Fitting a helical minibinder to N-acetylglutamate synthase

The starting design is a 73-residue minibinder that lays its third helix across a GNAT family N-acetylglutamate synthase from Hyphomicrobiales. All structures and effects on binding here are computed, not measured, and reflect how a structure prediction model judges the interface.

Target sequence: MPDSIVLRQAAASDRDALVAMQRAAYEPNRTIIGGTPTPLSWDYDAVLDEWEVWLAEDEAGLCGALILEARPDELYIQSVAVAPAAKGRGVGNRLLAYDERRALQTSRDRLTLTANALMTFNIDWYGRKGFVVYEIEMIGQRRRVHMAKALHASALPPP

Starting binder sequence: MSKAEEIEKLIEELQEIADKLNDDTIRKAVEYLREKLEEADEEDLERLLRHVKIMKEILEQMAEILEEKKKKK

In silico complex, binder last:
Amino acid sequence: MPDSIVLRQAAASDRDALVAMQRAAYEPNRTIIGGTPTPLSWDYDAVLDEWEVWLAEDEAGLCGALILEARPDELYIQSVAVAPAAKGRGVGNRLLAYDERRALQTSRDRLTLTANALMTFNIDWYGRKGFVVYEIEMIGQRRRVHMAKALHASALPPP
Amino acid sequence: MSKAEEIEKLIEELQEIADKLNDDTIRKAVEYLREKLEEADEEDLERLLRHVKIMKEILEQMAEILEEKKKKK
């Protein structure tokens, strides 16, 4: 695993690179969910203005992105994306670990997200990282799985 | 039963649930999993098995939700 992965906050000048990476990361999901993945429908000027965007970079360039929406008691994960060429190098794990630190730094008790019910590969990954399903939402043709990870584990006493 | 055979059996169960839900997007997702099984090498099968089991759990919960809605009619 390369030790040179560095996270930095995105600036407006990063928009085109972010869009290109998000498109590459999410386009394969279109077949699985039978429609446009939500991040491919976003206005990225608004994303960069309204949400917290962190970029993961290595020697080859942009390898991942973490897009977060702060809510009163939770930090909502809008997107965790890994560039296709960087898959299998632990970039997603690094982004989630940073996500946990951001939630604690901003006094939030939990991480939350919504996944399309058909993205079972992602649901498996989040489950192995400690997220649990707490609601399945069926509205029209939309099938959403709501997951949460409580961040109180750092307060557990040692055995 | 081989891991591939176990996955095939689970995919057949998913097809039955997709038909019960009568949802074309779910039917397409089941076909996508079938295609992934055909493309899978031995290294992929453990991951695919986990993912198919997760899909089954989710679809079963969706079927329960649908049945509860029918009872309210």
């Amino acid at each position: 695993m390369p030790d040179s992965i560095v996270l930095r906050q995105a600036a407006a000048s990063d928009r085109d690179a972010l869009v290109a990476m998000q498109r590459a990361a999410y386009e394969p999901n279109r077949t699985i969910i039978g429609g446009t993945p939500t991040p491919l429908s976003w206005d990225y000027d608004a994303v960069l203005d309204e949400w917290e965007v962190w970029l993961a970079e290595d020697e080859a360039g942009l390898c991942g992105a973490l897009i977060l929406e702060a809510r009163p008691d939770e930090l909502y994960i809008q997107s965790v994306a890994v560039a296709p060429a960087a898959k299998g190098r632990g970039v997603g794990n690094r982004l989630l670990a940073y996500d946990e630190r951001r939630a604690l730094q901003t006094s939030r008790d939990r991480l939350t997200l919504t996944a399309n019910a058909l993205m079972t590969f992602n649901i498996d990954w989040y489950g192995r990282k400690g997220f649990v399903v707490y609601e399945i939402e069926m509205i029209g043709q939309r099938r959403r799985v709501h997951m949460a990870k409580a961040l109180h584990a750092s307060a557990l006493p040692p055995p | 039963m081989s891991k591939a055979e176990e996955i095939e059996k689970l995919i057949e169960e998913l097809q039955e649930i997709a038909d019960k839900l009568n949802d074309d997007t779910i039917r397409k997702a089941v076909e996508y999993l079938r295609e992934k099984l055909e493309e899978a090498d031995e290294e992929d099968l453990e991951r695919l098995l986990r993912h198919v089991k997760i899909m089954k759990e989710i679809l079963e919960q969706m079927a329960e939700i649908l049945e509860e809605k029918k009872k309210k009619k």

At one end of the interface, the binder's R50 and H51 meet D124 on a target helix, while its I54 and M55 rest against target T120. Farther along, binder I58, Q61, M62 and I65 cover a patch of target strands made of I136, M138, R143 and V145. From a binder loop, D23 adds a salt bridge to target R143.

Variant 1. R50H changes a helix 3 arginine that forms a salt bridge with target D124 and lies near the positive charge of target R128. The result is expected to be a weaker binder. H50 touches and hydrogen-bonds to D124, while binder H51 leaves D124 to bond with target T120, and binder I54 loses target I123. A shorter, mostly neutral side chain probably cannot replace the charge pairing.

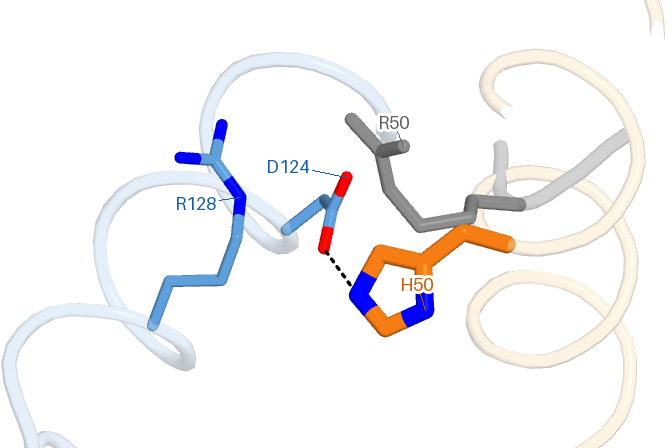
R50H beside target D124 and R128, with the old side chain in gray, the new one in orange and target residues in blue. In every panel, a dashed line is a polar contact in that particular model; a bond that most other predictions lack is treated as absent in the text.

Variant 2. R50N puts a small amide in place of the same arginine, the partner of target D124. This is predicted to be severely damaging, and the binder can no longer be placed reliably. Asparagine likely lacks both the reach and the charge to hold the aspartate.

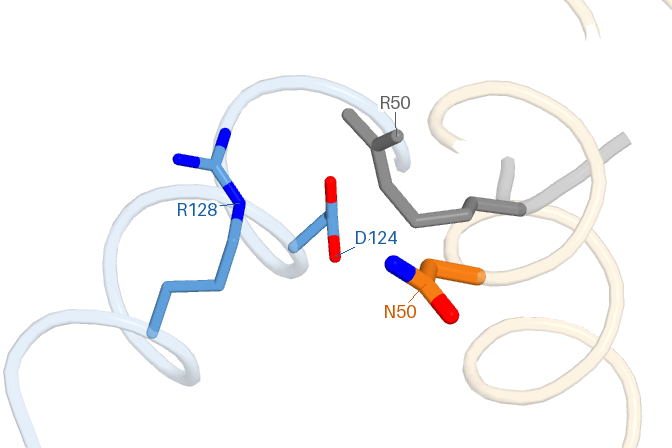
R50N with target D124 and R128.

Variant 3. H51Y swaps rings at the next position, where histidine lies against target F121 and D124 and hydrogen-bonds to the latter. The mutation is predicted to be tolerated, with no clear gain, so the starting design stays. Tyrosine touches target T120, F121 and D124 without that hydrogen bond, suggesting that packing can stand in for it.

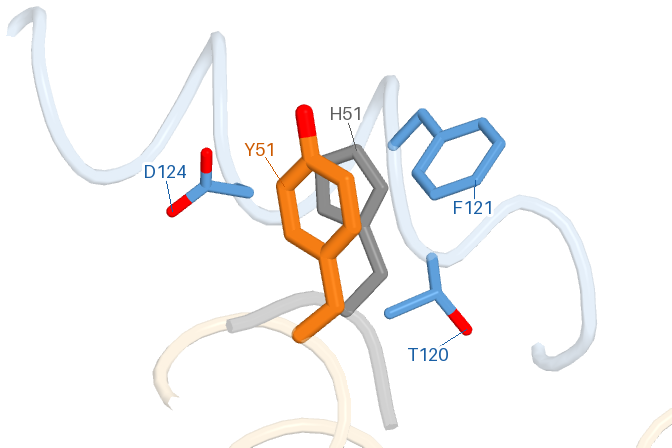
H51Y among target T120, F121 and D124.

Variant 4. I58A trims a helix 3 isoleucine that sits on target I136 and V145. A much weaker binder is expected, and no dependable binding arrangement emerges. A lone methyl group probably leaves too much of this hydrophobic patch uncovered.

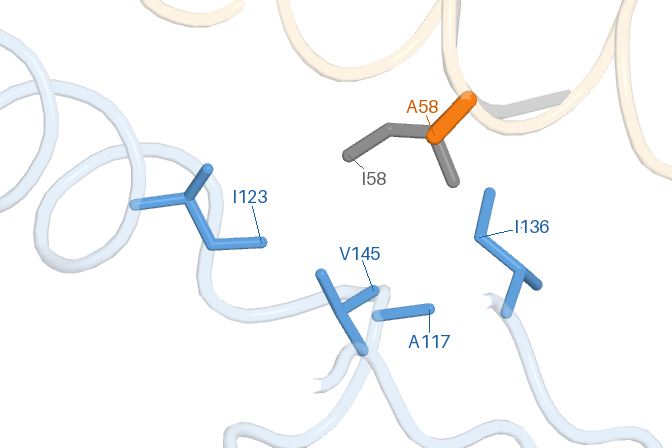
I58A laid onto the earlier design's pose, with target A117, I123, I136 and V145.

Variant 5. R50Y trades the arginine paired with target D124 for an aromatic residue. The predicted damage is large, and the binder's position becomes uncertain. Tyrosine is long and can donate a hydrogen bond, but it is stiff and uncharged, so size alone seems insufficient here.

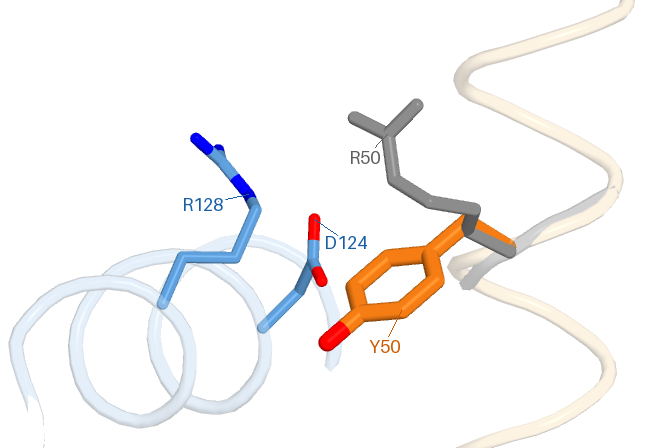
R50Y overlaid on the earlier design's pose, near target D124 and R128.

Variant 6. K28N alters a helix 2 lysine that has no lasting contact with the target. This variant is expected to be a stronger binder, and it becomes the best design so far. The asparagine makes no lasting contact either, so the contacts do not explain the gain. K28N is carried forward.

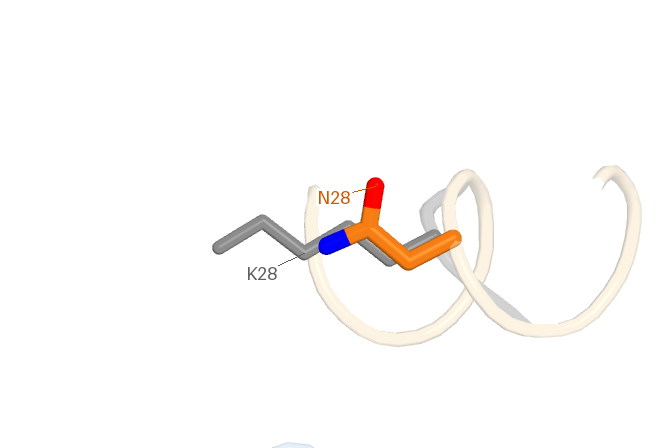
K28N, with no target residue near enough to draw.

Variant 7. K73Q replaces the binder's last residue, a loop lysine with no regular partner on the target. Predicted binding is essentially unchanged, and the mutation is not kept. Glutamine also finds no partner, as fits a chain end outside the interface.

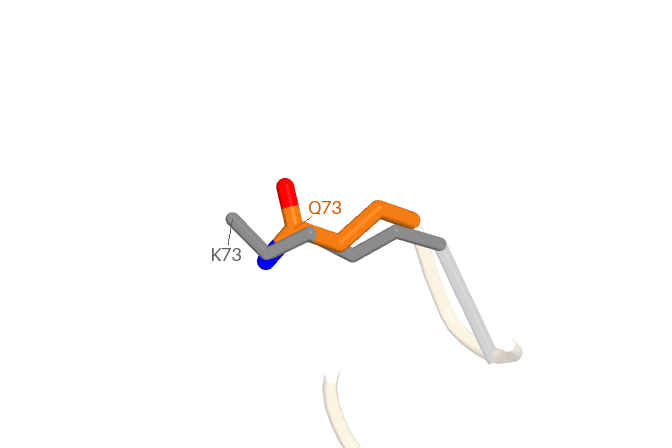
K73Q, with no target residue in drawing range.

Variant 8. M62E puts an acid where a helix 3 methionine leans on target M138 and R143. Compared with the K28N design, it is expected to be a far weaker binder. No trustworthy pose results. Although an arginine is nearby, the site may need methionine's nonpolar surface more than an opposite charge.

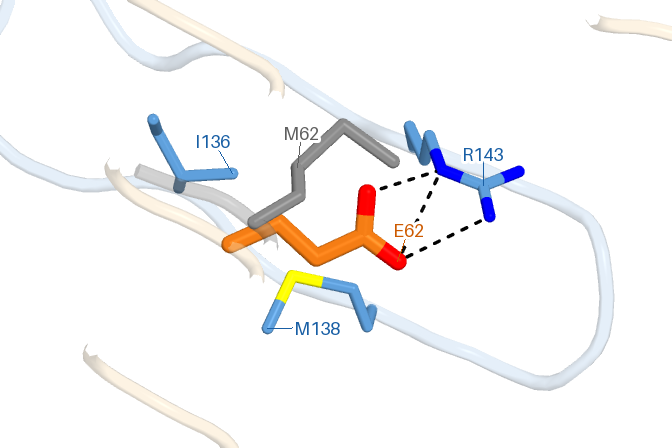
M62E with target I136, M138 and R143.

Variant 9. H51D replaces a histidine that, in the best design so far, touches target T120, F121 and D124 and hydrogen-bonds to D124. The mutation is predicted to be damaging. Aspartate makes no stable contact, and the binder shifts: its R50 loses the salt bridge, its I54 exchanges target I123 for F121, and its E57 approaches the similarly charged D124. Repulsion between the new acid and D124 is a plausible cause.

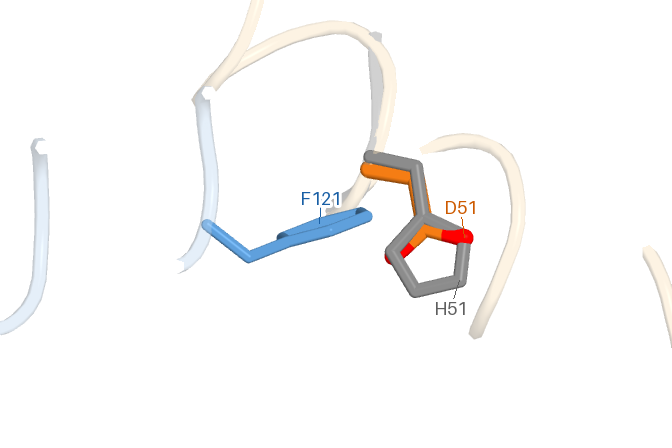
H51D near target F121, with the old binder laid onto the new pose.

Variant 10. M55V shortens a helix 3 methionine that now rests on target L118 and T120. The prediction is a much weaker binder, with no well-defined placement. Valine is still hydrophobic, but it branches close to the backbone, reaches less far and suits a helix less well, any of which could contribute.

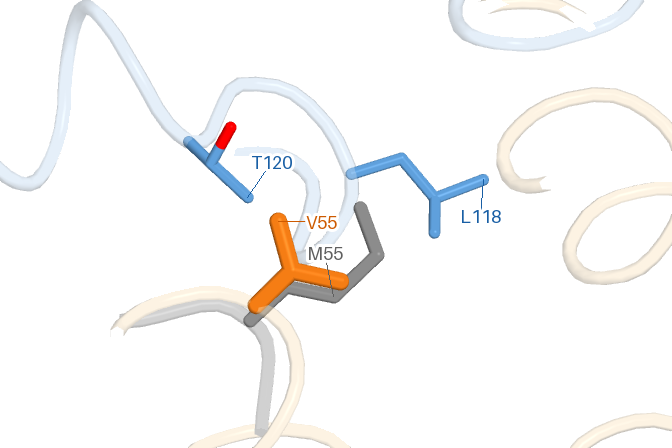
M55V beside target L118 and T120.

Variant 11. I58K substitutes lysine for the isoleucine, which in the current design contacts target I123 and V145. This is predicted to be highly damaging and leaves the pose in doubt. Drawing a charged group out of water and into a nonpolar patch is costly, which likely accounts for the result.

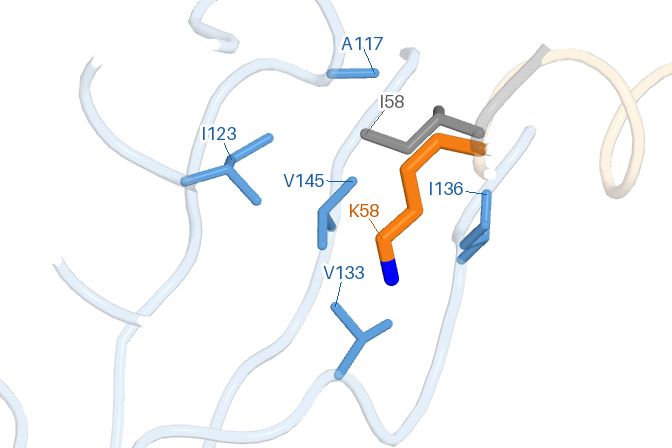
I58K laid onto the earlier design's pose, among target A117, I123, V133, I136 and V145.

Variant 12. I26F enlarges a helix 2 residue that only grazes target L118. The variant is expected to be a weaker binder. Yet the ring reaches target A117, L118 and R143, and binder M62 picks up target I136, although binder I54 loses target T120. The added bulk may disturb how helix 3 sits, and more contact need not mean a better fit.

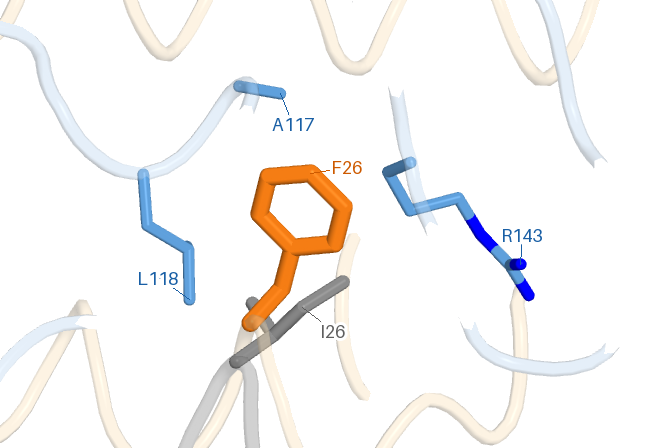
I26F with target A117, L118 and R143.

Variant 13. I58V removes a single carbon from the side chain lying against target I123 and V145. Even this is predicted to be damaging, though less so than alanine or lysine. Valine touches target A117 in place of those partners, which suggests that the position needs isoleucine's length as well as its hydrophobicity.

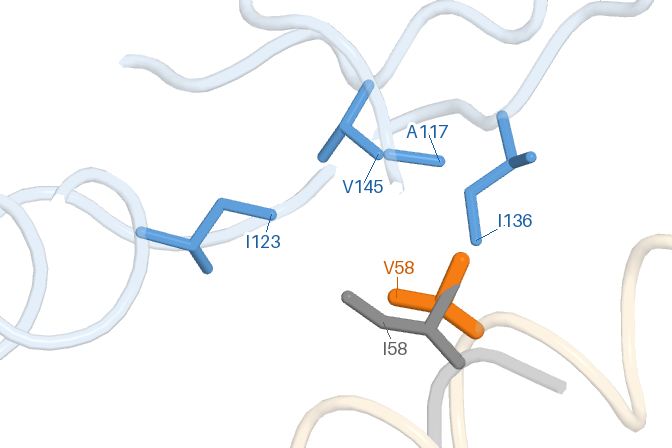
I58V among target A117, I123, I136 and V145.

Variant 14. K36Q removes the charge from a helix 2 lysine that does not consistently touch the target. The mutation is predicted to be advantageous, and it joins K28N in the best design so far. Glutamine gains no lasting partner, and binder I54 loses its contact with target T120, so the contacts offer no clear reason for the improvement.

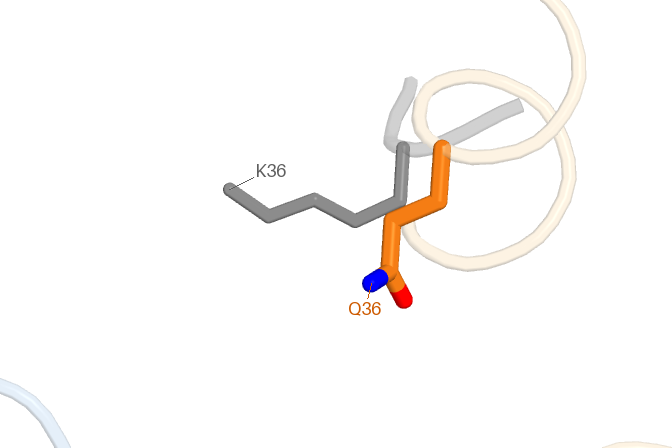
K36Q, with no target residue close enough to show.

Variant 15. H51D is now made in the K28N+K36Q design, where histidine still touches target T120, F121 and D124 and keeps its hydrogen bond. This time a far weaker binder is expected. Aspartate again stays unengaged as the binder moves, breaking the salt bridge from its R50. New contacts, including binder Y32 on target T31, apparently cannot make up for placing an acid near D124.

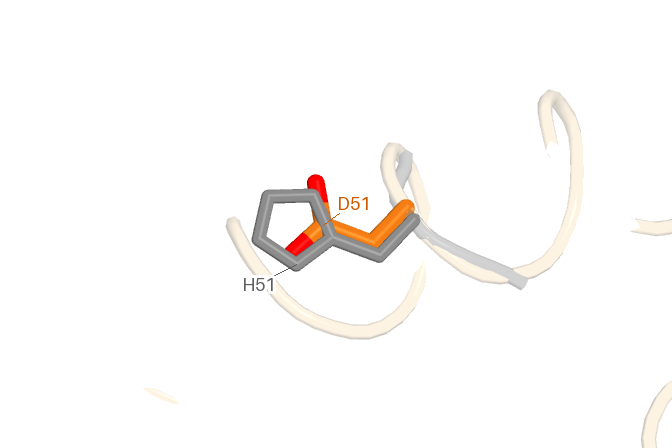
H51D with the old binder laid onto the new pose and no target residue near enough to draw.

Variant 16. M62E also returns in this background, replacing the methionine set against target M138 and R143. It is again predicted to be severely damaging. Here the pose can be read: glutamate keeps both partners and forms a salt bridge with R143, and binder I58 gains target A117, but binder I65 loses target I136 and M138. The new charge pair seems a poor trade for nonpolar packing along the strands.

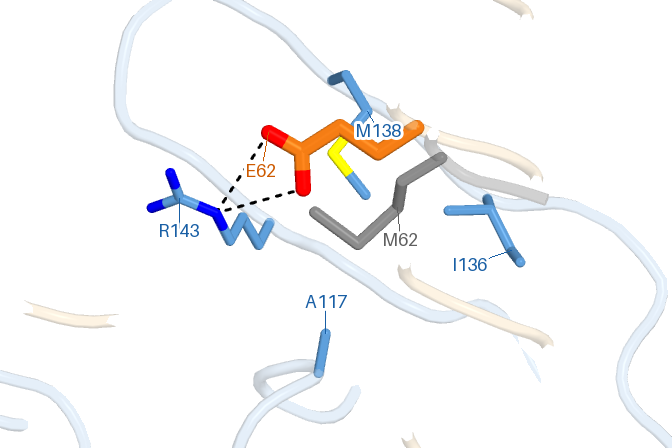
M62E with target A117, I136, M138 and R143.

Variant 17. R50D reverses the charge of the arginine that lies on target D124, pairs with it and sits close to target R128. The variant is expected to be a much weaker binder, and its placement is unreliable. Aspartate could in principle attract R128, but losing the salt bridge and facing D124 with another acid probably matter more.

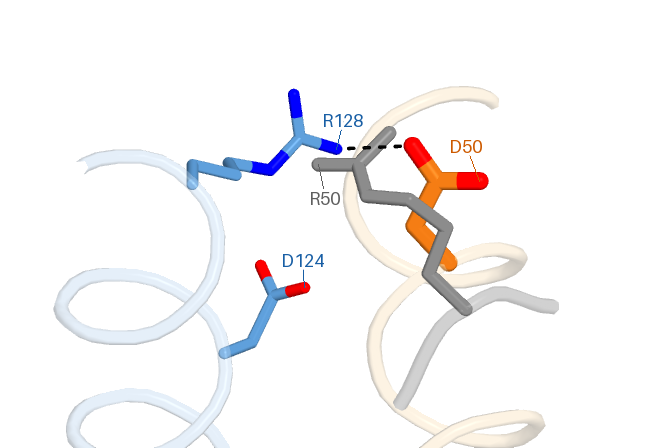
R50D beside target D124 and R128.

Variant 18. M55Q exchanges the methionine touching target T120 for a polar residue of similar length. Heavy damage to binding is predicted, with no convincing pose. Taken with M55V, this suggests that the position needs reach and nonpolar character together.

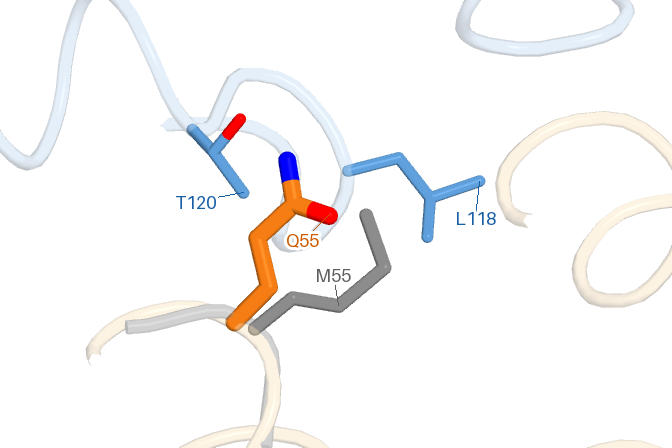
M55Q overlaid on the earlier design's pose, with target L118 and T120.

Variant 19. H51V puts a small hydrophobic residue in place of the histidine that contacts target T120, F121 and D124 and hydrogen-bonds to D124. The result is expected to be a much stronger binder, and the mutation is kept. Valine retains those neighbors without the hydrogen bond, while Y32, L33 and Q36 on the binder's helix 2 all gain contact with target F121. The smaller side chain probably lets both helices close around that ring.

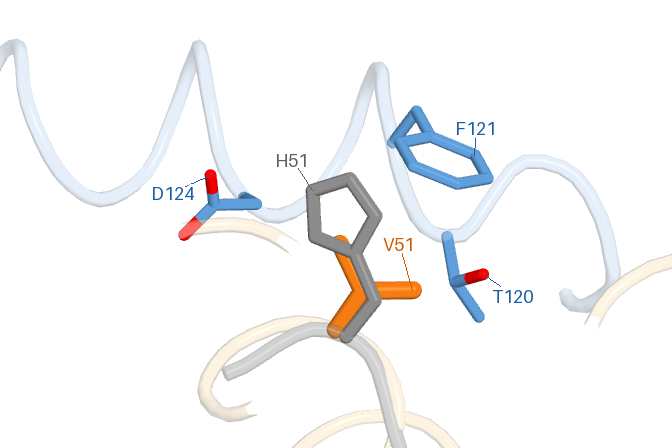
H51V among target T120, F121 and D124.

The best design overall is K28N+K36Q+H51V, which is expected to be a far stronger binder than the start and has a confidently predicted interface.

Final binder sequence: MSKAEEIEKLIEELQEIADKLNDDTIRNAVEYLREQLEEADEEDLERLLRVVKIMKEILEQMAEILEEKKKKK

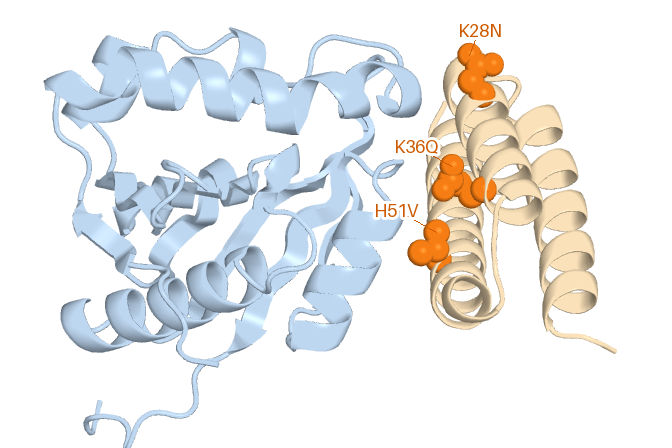
The whole final complex, with the target in pale blue, the binder in pale orange and the side chains that differ from the start as orange spheres.

Against this target, the predictions favor a helix with a closely fitted hydrophobic face. On the binder, that means isoleucine at 58 for the patch around target V145, methionine at 55 against target T120, and methionine at 62 against target M138 and R143. Binder I54, I65 and L66 extend this face, and binder D23 pairs with target R143, though none of these is tested by mutation. At binder position 50, arginine is favored over every alternative tried, probably because it carries a positive charge all the way to target D124.

At binder position 51, the predictions prefer compact, nonpolar valine, with target F121 surrounded by it and by binder Y32, L33, Q36, R47 and L48. Helix 2 also covers target L118 through the binder's T25, I26 and A29. Neutral amides are favored over lysine at binder positions 28 and 36, for reasons the contacts leave open.

The binder changes that the predictions discourage are acids at 50, 51 or 62, shorter or more polar side chains at 55 and 58, and a bulky ring at 26. They favor keeping the salt bridge to target D124, preserving the nonpolar cover over the target's strands, and leaving room for two helices to enclose target F121.